A phenylalanine on an exposed strand of the target, a lipocalin-like domain-containing protein, marks the center of this binding site. Tyrosines lie on either side of it, and a 79-residue minibinder gathers side chains from two helices, a strand and a loop around its ring. All structures and outcomes here are computed, and none has been checked by experiment.

Target sequence: MRSYFYILLLLPFFACRPQAPVERLLGAWKVDSTYTYYNGFSYTQREEGSDWATYVYEPDGIMKEIKYGSFQSYFFDWQGKDTIALRSTQGGDKLYFQVLSLDPQTLVLKRSRSPIFSGNNQERYEIRFLSRTDVPEADLVPFSDPRH

Starting binder: SVEEALEQFATMFIRRIRAALAEDDGEPPPSVTEESLESVRARLRRPFSPRGDDAGDSFDVAIPKGSRTRYFTFSRHRQ

Folding the sequences together gives this model.
Amino acid sequence: MRSYFYILLLLPFFACRPQAPVERLLGAWKVDSTYTYYNGFSYTQREEGSDWATYVYEPDGIMKEIKYGSFQSYFFDWQGKDTIALRSTQGGDKLYFQVLSLDPQTLVLKRSRSPIFSGNNQERYEIRFLSRTDVPEADLVPFSDPRH
Amino acid sequence: SVEEALEQFATMFIRRIRAALAEDDGEPPPSVTEESLESVRARLRRPFSPRGDDAGDSFDVAIPKGSRTRYFTFSRHRQ
Repeated sequence: MRSYFYILLLLPFFACRPQAPVERLLGAWKVDSTYTYYNGFSYTQREEGSDWATYVYEPDGIMKEIKYGSFQSYFFDWQGKDTIALRSTQGGDKLYFQVLSLDPQTLVLKRSRSPIFSGNNQERYEIRFLSRTDVPEADLVPFSDPRH
Repeated sequence: SVEEALEQFATMFIRRIRAALAEDDGEPPPSVTEESLESVRARLRRPFSPRGDDAGDSFDVAIPKGSRTRYFTFSRHRQ
């Protein structure tokens, strides 16, 4: 029984091993605010209400975007030291998010955006500030048909 | 140009607000926000503070929508 005592003392040491960044991403996140930047101007939006999406990252490599009345799925992949690639399960181009912060309760994602006005060099990006939340149960979220 | 960037930024913001208001209840975008948006434009056009700090060139706007209020903090950054 003395060996179990030494094993218990070692468990906190093993629990302090570095966790892969993708493992810290798993679970549900809600948006608290968004920051939008364009060529020297910015705004931060804080929204009160239920119309913000919940983003659920699952161990199988699927991220679900859950909104009132809608449900969309994306393949996600962690690339390099700080990048998440997303692609809709319905196809299309990949989207890339830079992870600026990832703590147990806080996620900060940056996305550079392509130009939307002709003729200019456009520095355009968005930053989402997310916090950890509970995974919504399907029967508690008003849905249209899910996409996969 | 700064003025071109400001007008493009204002266009992006107006589109964002109109889309958000339309999504919430399926109502058409209300015109009540246009007065607030013109105020935002005017404040963003003002010269930078003589102090030269970025904190002096930001401001808050509240745009009411039904029983809820959307909060925006606008900032202008030195080039």

The binder's second strand pairs backbone to backbone with target S42, T44 and R46, while its first helix lies across target Y38, F41, Y43 and F117. Each step makes two swaps in the template, the best binder so far.

## Step 1: F13E and R68V

F13E with R68V is predicted to be strongly unfavorable. In the first helix, F13 rests against target Y43. Glutamate keeps that contact and adds a hydrogen bond, but a charged group may be a poor substitute for a ring there. Binder position 68 only grazes the target with either side chain. Both swaps are dropped.

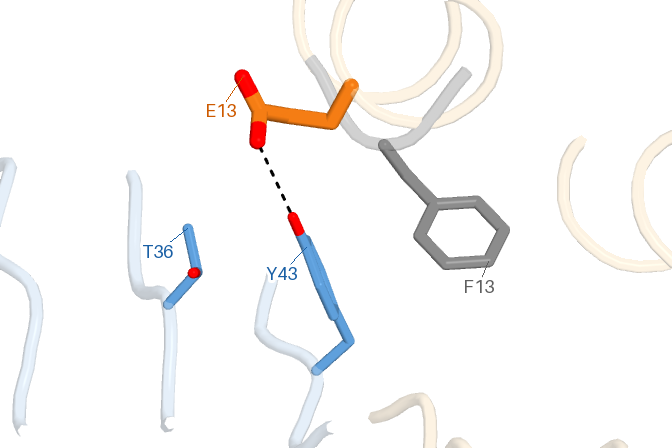
F13E beside target T36 and Y43, with the old side chain gray, the new one orange and target residues blue. In every panel, a dashed line is a polar contact in that particular model; the description keeps to bonds found in a majority of the models.

## Step 2: F9M and R76Q

The predicted effect of F9M and R76Q on binding is severely detrimental. Binder F9 nestles among target Y38, F41, S42 and Y43, and R76 leans on F41. The variant has no reliable modelled placement, so the cost of losing that central ring can only be inferred.

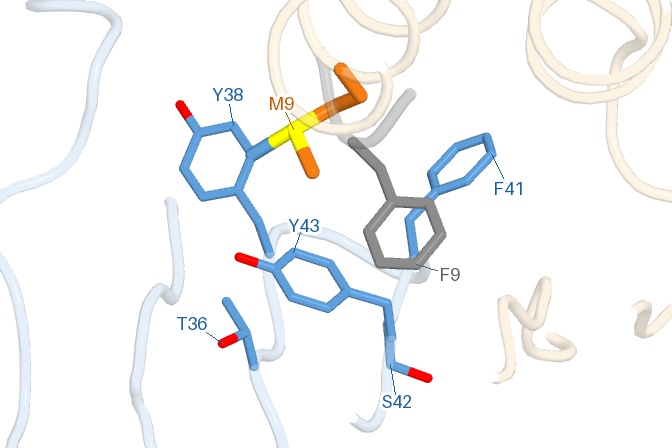
F9M with target T36, Y38, F41, S42 and Y43.

## Step 3: A5I and T69H

The A5I, T69H variant, set against the template, is a weaker predicted binder. Isoleucine reaches target Y38 as well as F41, and H69 forms a backbone hydrogen bond with target E48. Losses elsewhere may outweigh these gains: binder L44 leaves F41, and F74 leaves Y43.

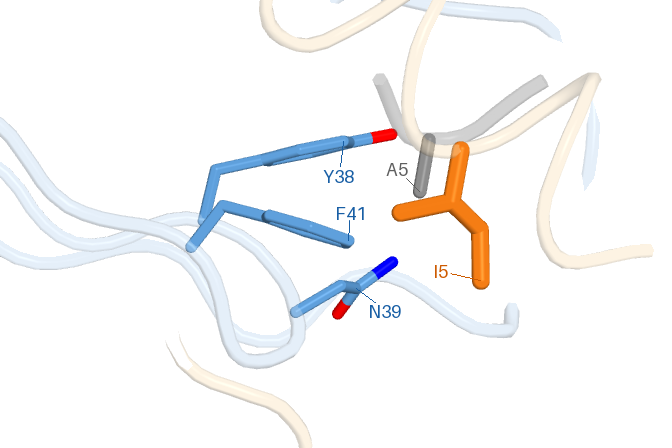
A5I with target Y38, N39 and F41.

## Step 4: A5E and R76Y

With A5E and R76Y, the binder is expected to grip less tightly. Position 5 trades its contact with target F41 for a hydrogen bond to N39, while Y76 stays against F41 as arginine did. Binder L44 also slips off that ring, so thinner nonpolar cover is a plausible cause.

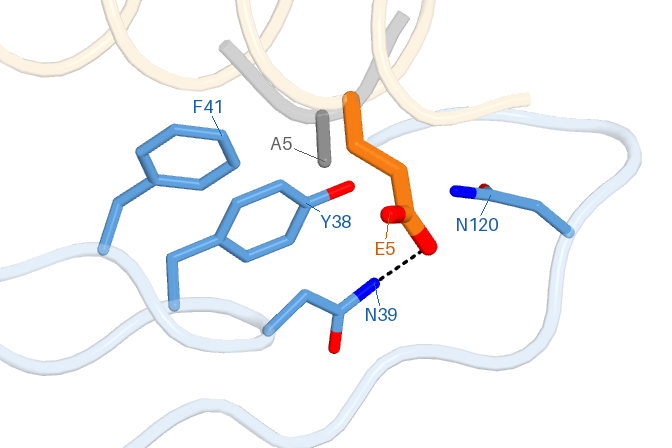
A5E with target Y38, N39, F41 and N120.

## Step 5: V2M and L44F

V2M with L44F is predicted to be favorable. Binder V2 hardly reaches target F41, whereas the longer methionine settles against it. From the second helix, F44 meets the same ring as leucine did, now with an aromatic surface. Together they probably enclose F41 better, though their contributions cannot be separated. Both enter the template.

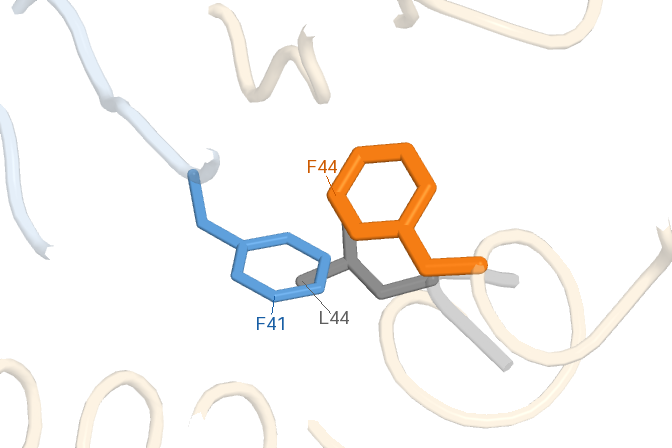
L44F beside target F41.

## Step 6: R16I and E23L

The computed effect of R16I and E23L is strongly detrimental. Isoleucine sits against target Y43, which R16 only brushes in the template, and position 23 makes no lasting target contact either way. Farther along the helix, Q8 and F9 lose target Y38, suggesting that the helix is seated differently.

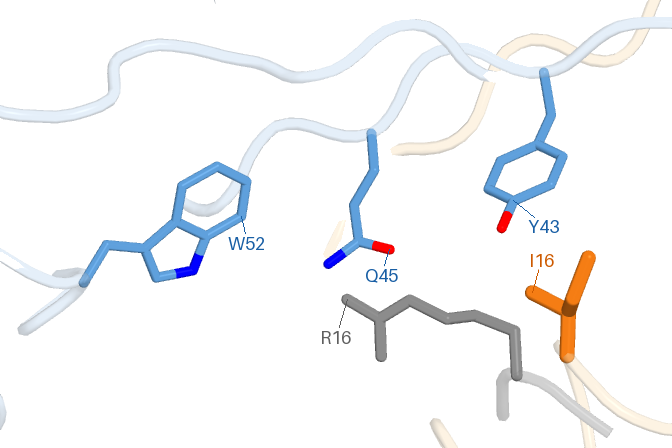
R16I with target Y43, Q45 and W52.

## Step 7: Q8F and R41Q

The Q8F, R41Q variant is modelled as a weaker binder than the template. Phenylalanine lies against target I116 and F117 but cannot make glutamine's hydrogen bond to Y38. The binder shifts, and its M12 loses Y38 and I116, perhaps displaced by the new bulk. Binder position 41 has no steady target contact before or after.

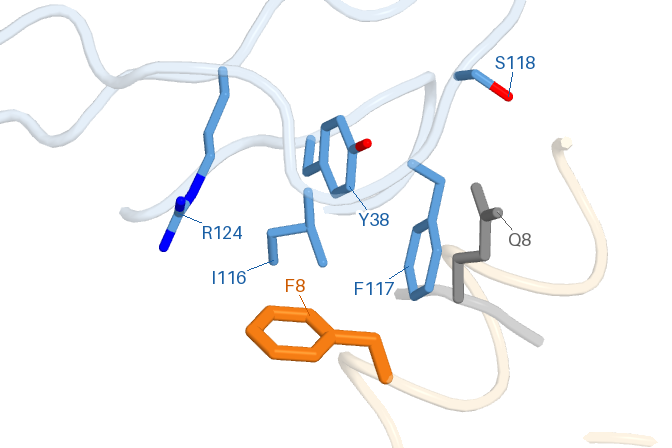
Q8F with target Y38, I116, F117, S118 and R124.

## Step 8: F13D and Y71F

The F13D, Y71F form is predicted to grip far less tightly. F71 engages target R46 and E48 more closely than tyrosine did, including a backbone hydrogen bond to R46. Aspartate, however, puts a charge against target Y43 in place of a ring. That echoes F13E and makes position 13 the likelier cause.

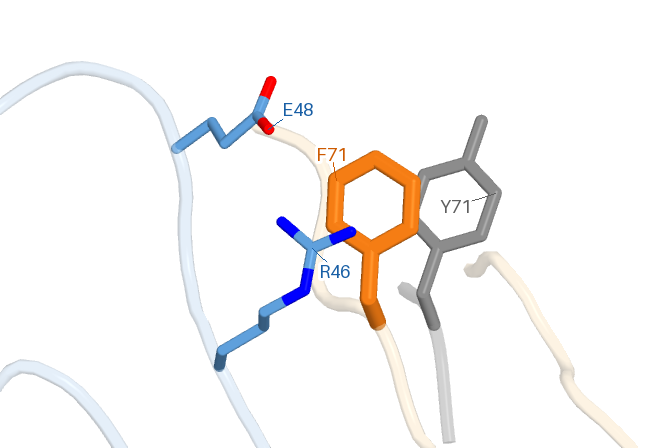
Y71F with target R46 and E48.

## Step 9: M12L and R15F

M12L with R15F comes out unfavorable in the prediction. Binder M12 spans target T36, Y38, I116 and F117, while the shorter, branched leucine touches only Y38. F15 finds no stable partner where arginine skimmed I116 and F117. Methionine's flexible reach seems suited to bridging the target's strand and loop.

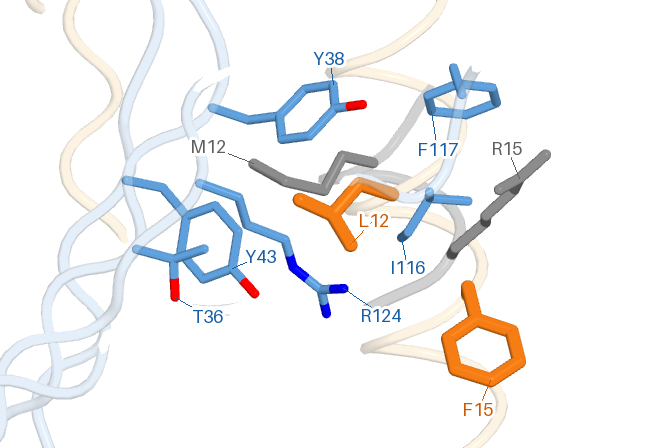
M12L and R15F with target T36, Y38, Y43, I116, F117 and R124.

## Step 10: F13L and H77Q

The modelled effect of F13L and H77Q is severely detrimental. Binder H77 hydrogen bonds to target Y35 and S42 and fits against Y37, G40 and F41. Glutamine retains only the backbone bond to G40, apparently unable to replace a ring that is both flat and polar. Leucine still meets target Y43, though its smaller surface may add to the loss.

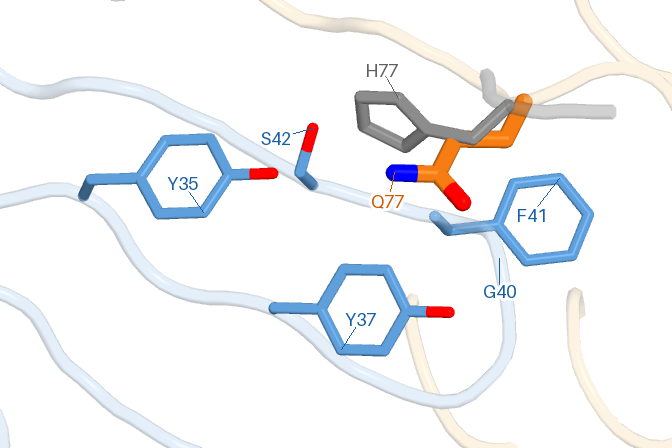
H77Q with target Y35, Y37, G40, F41 and S42.

## Step 11: Q8I and F72W

Next to the template, the Q8I, F72W variant is a much weaker predicted binder. Isoleucine touches target Y38, I116 and F117 but gives up the hydrogen bond to Y38, and binder T11 and M12 lose F117. W72 keeps phenylalanine's partners, target Y43 and Q45. Either the disturbed helix contacts or the larger ring could be responsible.

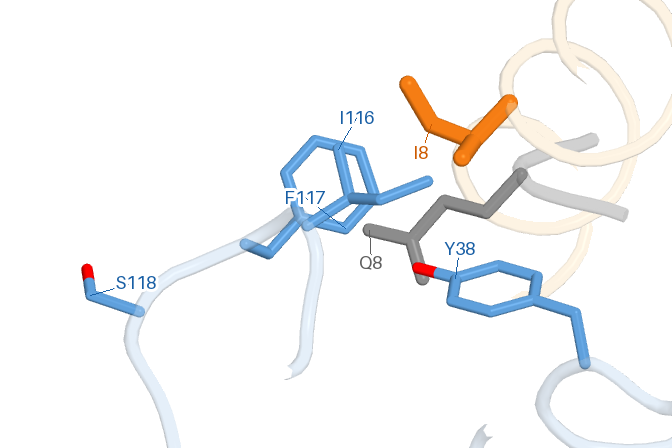
Q8I with target Y38, I116, F117 and S118.

## Step 12: R68Y and R76F

Carrying R68Y and R76F, the binder is expected to hold on far less tightly. In the template, R68 forms a salt bridge with target D51 and a hydrogen bond to the E48 backbone. Tyrosine loses both and lies against target W52 and P146. Position 76 moves from target F41 to Y43 as the binder shifts, so the added rings appear to encourage a poorer fit.

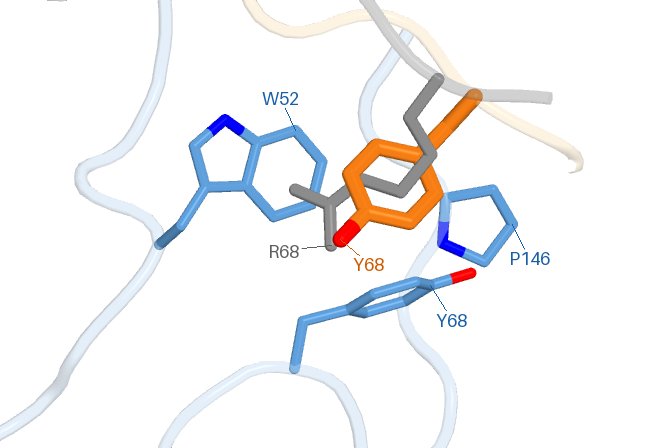
Binder R68Y with target W52, Y68 and P146, the old binder laid onto the new pose.

## Step 13: F9Y and Q79K

F9Y with Q79K is computed to be strongly unfavorable. Tyrosine gains a hydrogen bond to the backbone of target S42 but loses phenylalanine's contacts with Y38 and Y43. Position 79 stays at the fringe of the interface. The likely lesson is that even one added hydroxyl fits poorly at position 9.

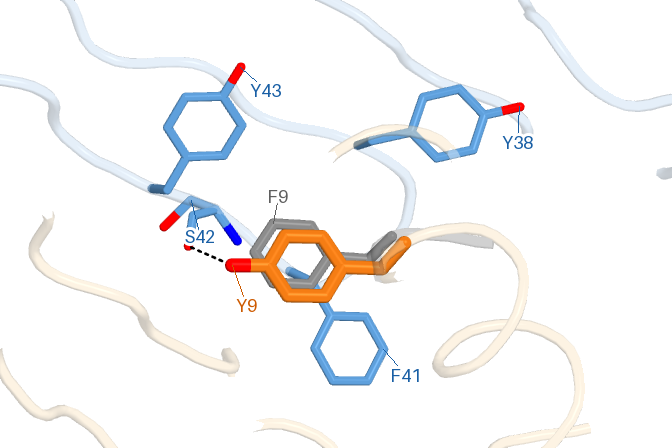
F9Y with target Y38, F41, S42 and Y43.

## Step 14: I17R and S75R

The predicted effect of I17R and S75R on binding is favorable. Their own contacts hardly explain it: R17 just brushes target Y43 and Q45, where isoleucine had no steady contact, and R75 keeps serine's backbone bond to S42.

Elsewhere, binder K65 gains a salt bridge with target E47 and T69 pairs with the E48 backbone, while Q8 and F9 release Y38 and R16 nears the like charge of target R124. Extra positive charge may suit the acidic stretch around E47. Both swaps join the template.

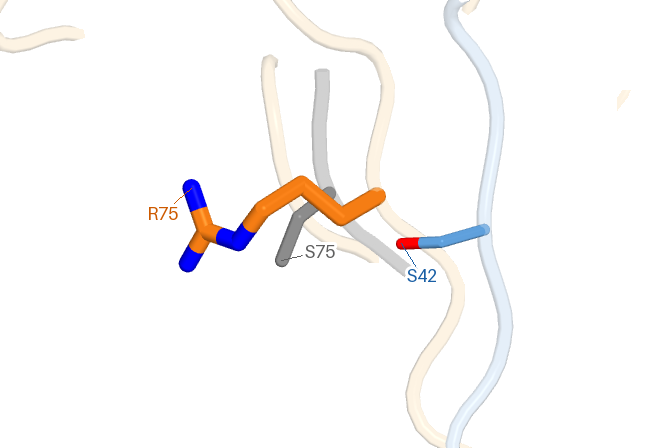
S75R beside target S42.

## Step 15: F9L and R75K

Against this new template, the F9L, R75K variant is a far weaker predicted binder. It finds no dependable pose, leaving no new contacts to inspect. Lysine preserves the charge and could make the same backbone bond to target S42, so suspicion falls on removing the F9 ring from target F41, S42 and Y43.

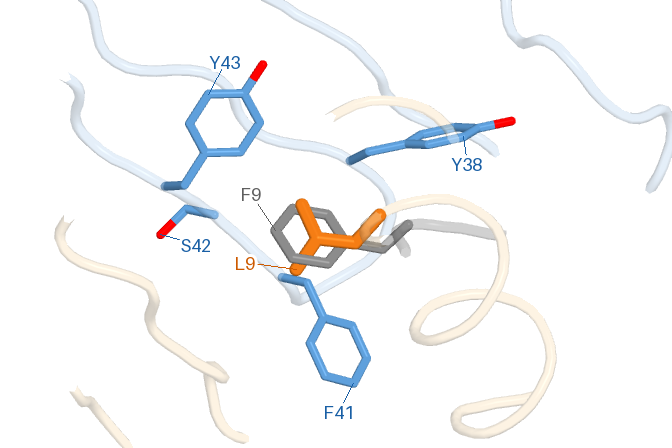
F9L with target Y38, F41, S42 and Y43.

## Step 16: R17I and F74L

The R17I, F74L form is modelled to grip less tightly. Position 17 loses its light touch on the target, and leucine offers target Y43 a smaller surface than F74 did. Binder Q8 and F9 regain Y38, but R16 loses its salt bridge with target E126. Because two residues change, this does not establish the value of R17 alone.

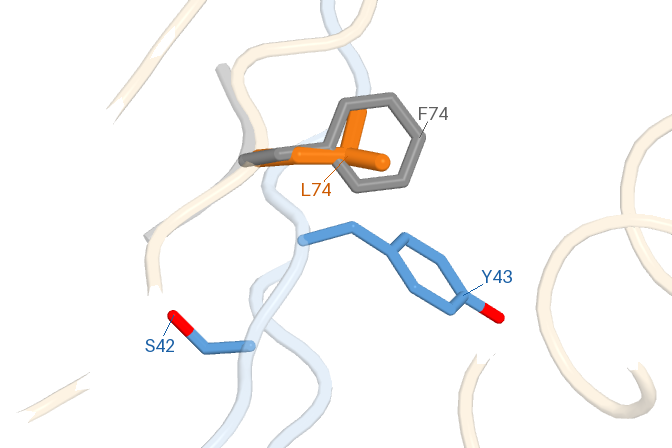
F74L with target S42 and Y43.

## Step 17: F9W and R76W

F9W with R76W is predicted to be highly unfavorable. Both original side chains touch target F41, and two tryptophans may be too bulky to share that space. With no trustworthy placement for the variant, crowding remains a guess.

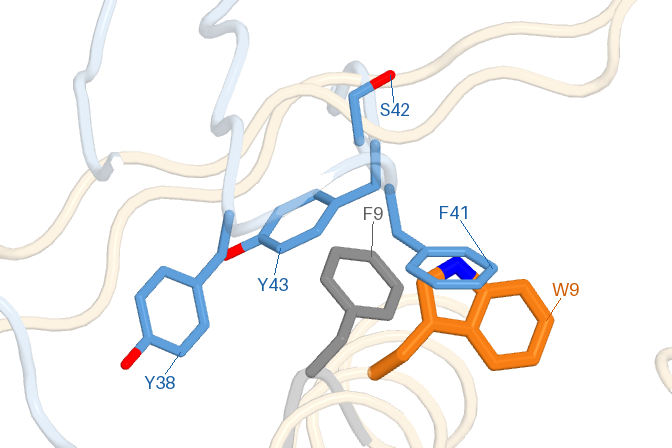
F9W with target Y38, F41, S42 and Y43, the variant laid onto the earlier design's pose.

## Step 18: F13L and F44A

The computed effect of F13L and F44A is severely detrimental. The binder gives up one ring against target Y43 and another against F41, and no convincing bound arrangement emerges. Trimming both probably removes too much of the hydrophobic center.

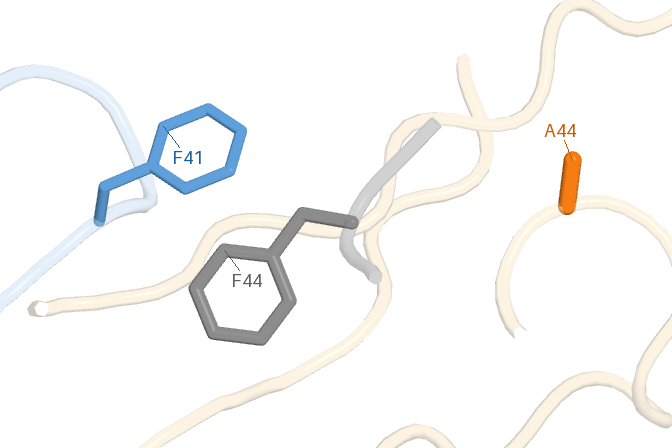
F44A beside target F41, the variant laid onto the earlier design's pose.

## Step 19: Q8H and T69V

The Q8H, T69V variant is predicted to bind much more weakly than the template. Histidine adds target I116 to glutamine's contact with F117, but binder T11 loses F117 and M12 loses T36. Valine keeps the backbone pairing with target E48 while dropping threonine's other hydrogen bond and packing there. Either site could account for the decline.

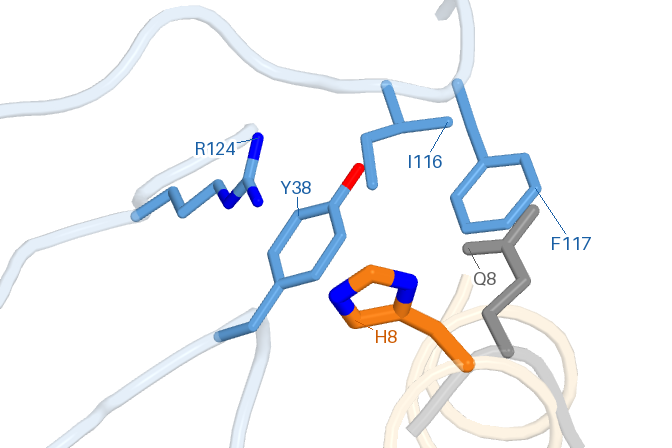
Q8H with target Y38, I116, F117 and R124, the old binder laid onto the new pose.

## What the target wants

The best design is the template from step 14, carrying V2M, I17R, L44F and S75R. Its interface is modelled with confidence, and its predicted binding is far better than that of the starting binder.

Final binder: SMEEALEQFATMFIRRRRAALAEDDGEPPPSVTEESLESVRARFRRPFSPRGDDAGDSFDVAIPKGSRTRYFTFRRHRQ

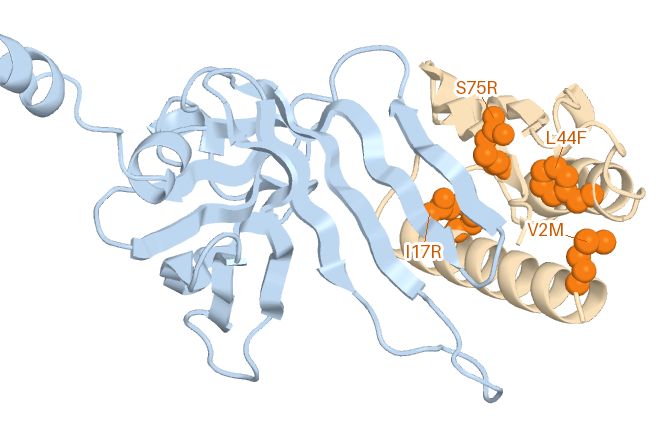
The final complex, with the target pale blue, the binder pale orange and side chains that differ from the start as orange spheres.

The predictions favor a fitted hydrophobic cover over target F41 and Y43: phenylalanine at binder position 9 between them, another at 44 against F41, and those at 13, 72 and 74 against Y43. Around this center they favor flexible methionine at 12, glutamine at 8 beside target F117, arginine at 76 along F41, and histidine at 77 bonding to Y35 and S42. Binder positions 69, 71, 73 and 75 supply backbone pairing along the target from E48 to S42, and basic K65 and R16 meet target E47 and E126.

Since the swaps come in pairs, each single-position preference is an inference. Still, every variant that alters F9 or F13 fares far worse, and every one that replaces Q8 or R76 falls behind. The predictions argue against placing acids on target Y43, shrinking the central rings or enlarging them to tryptophan, and giving up aromatic packing for an extra hydrogen bond.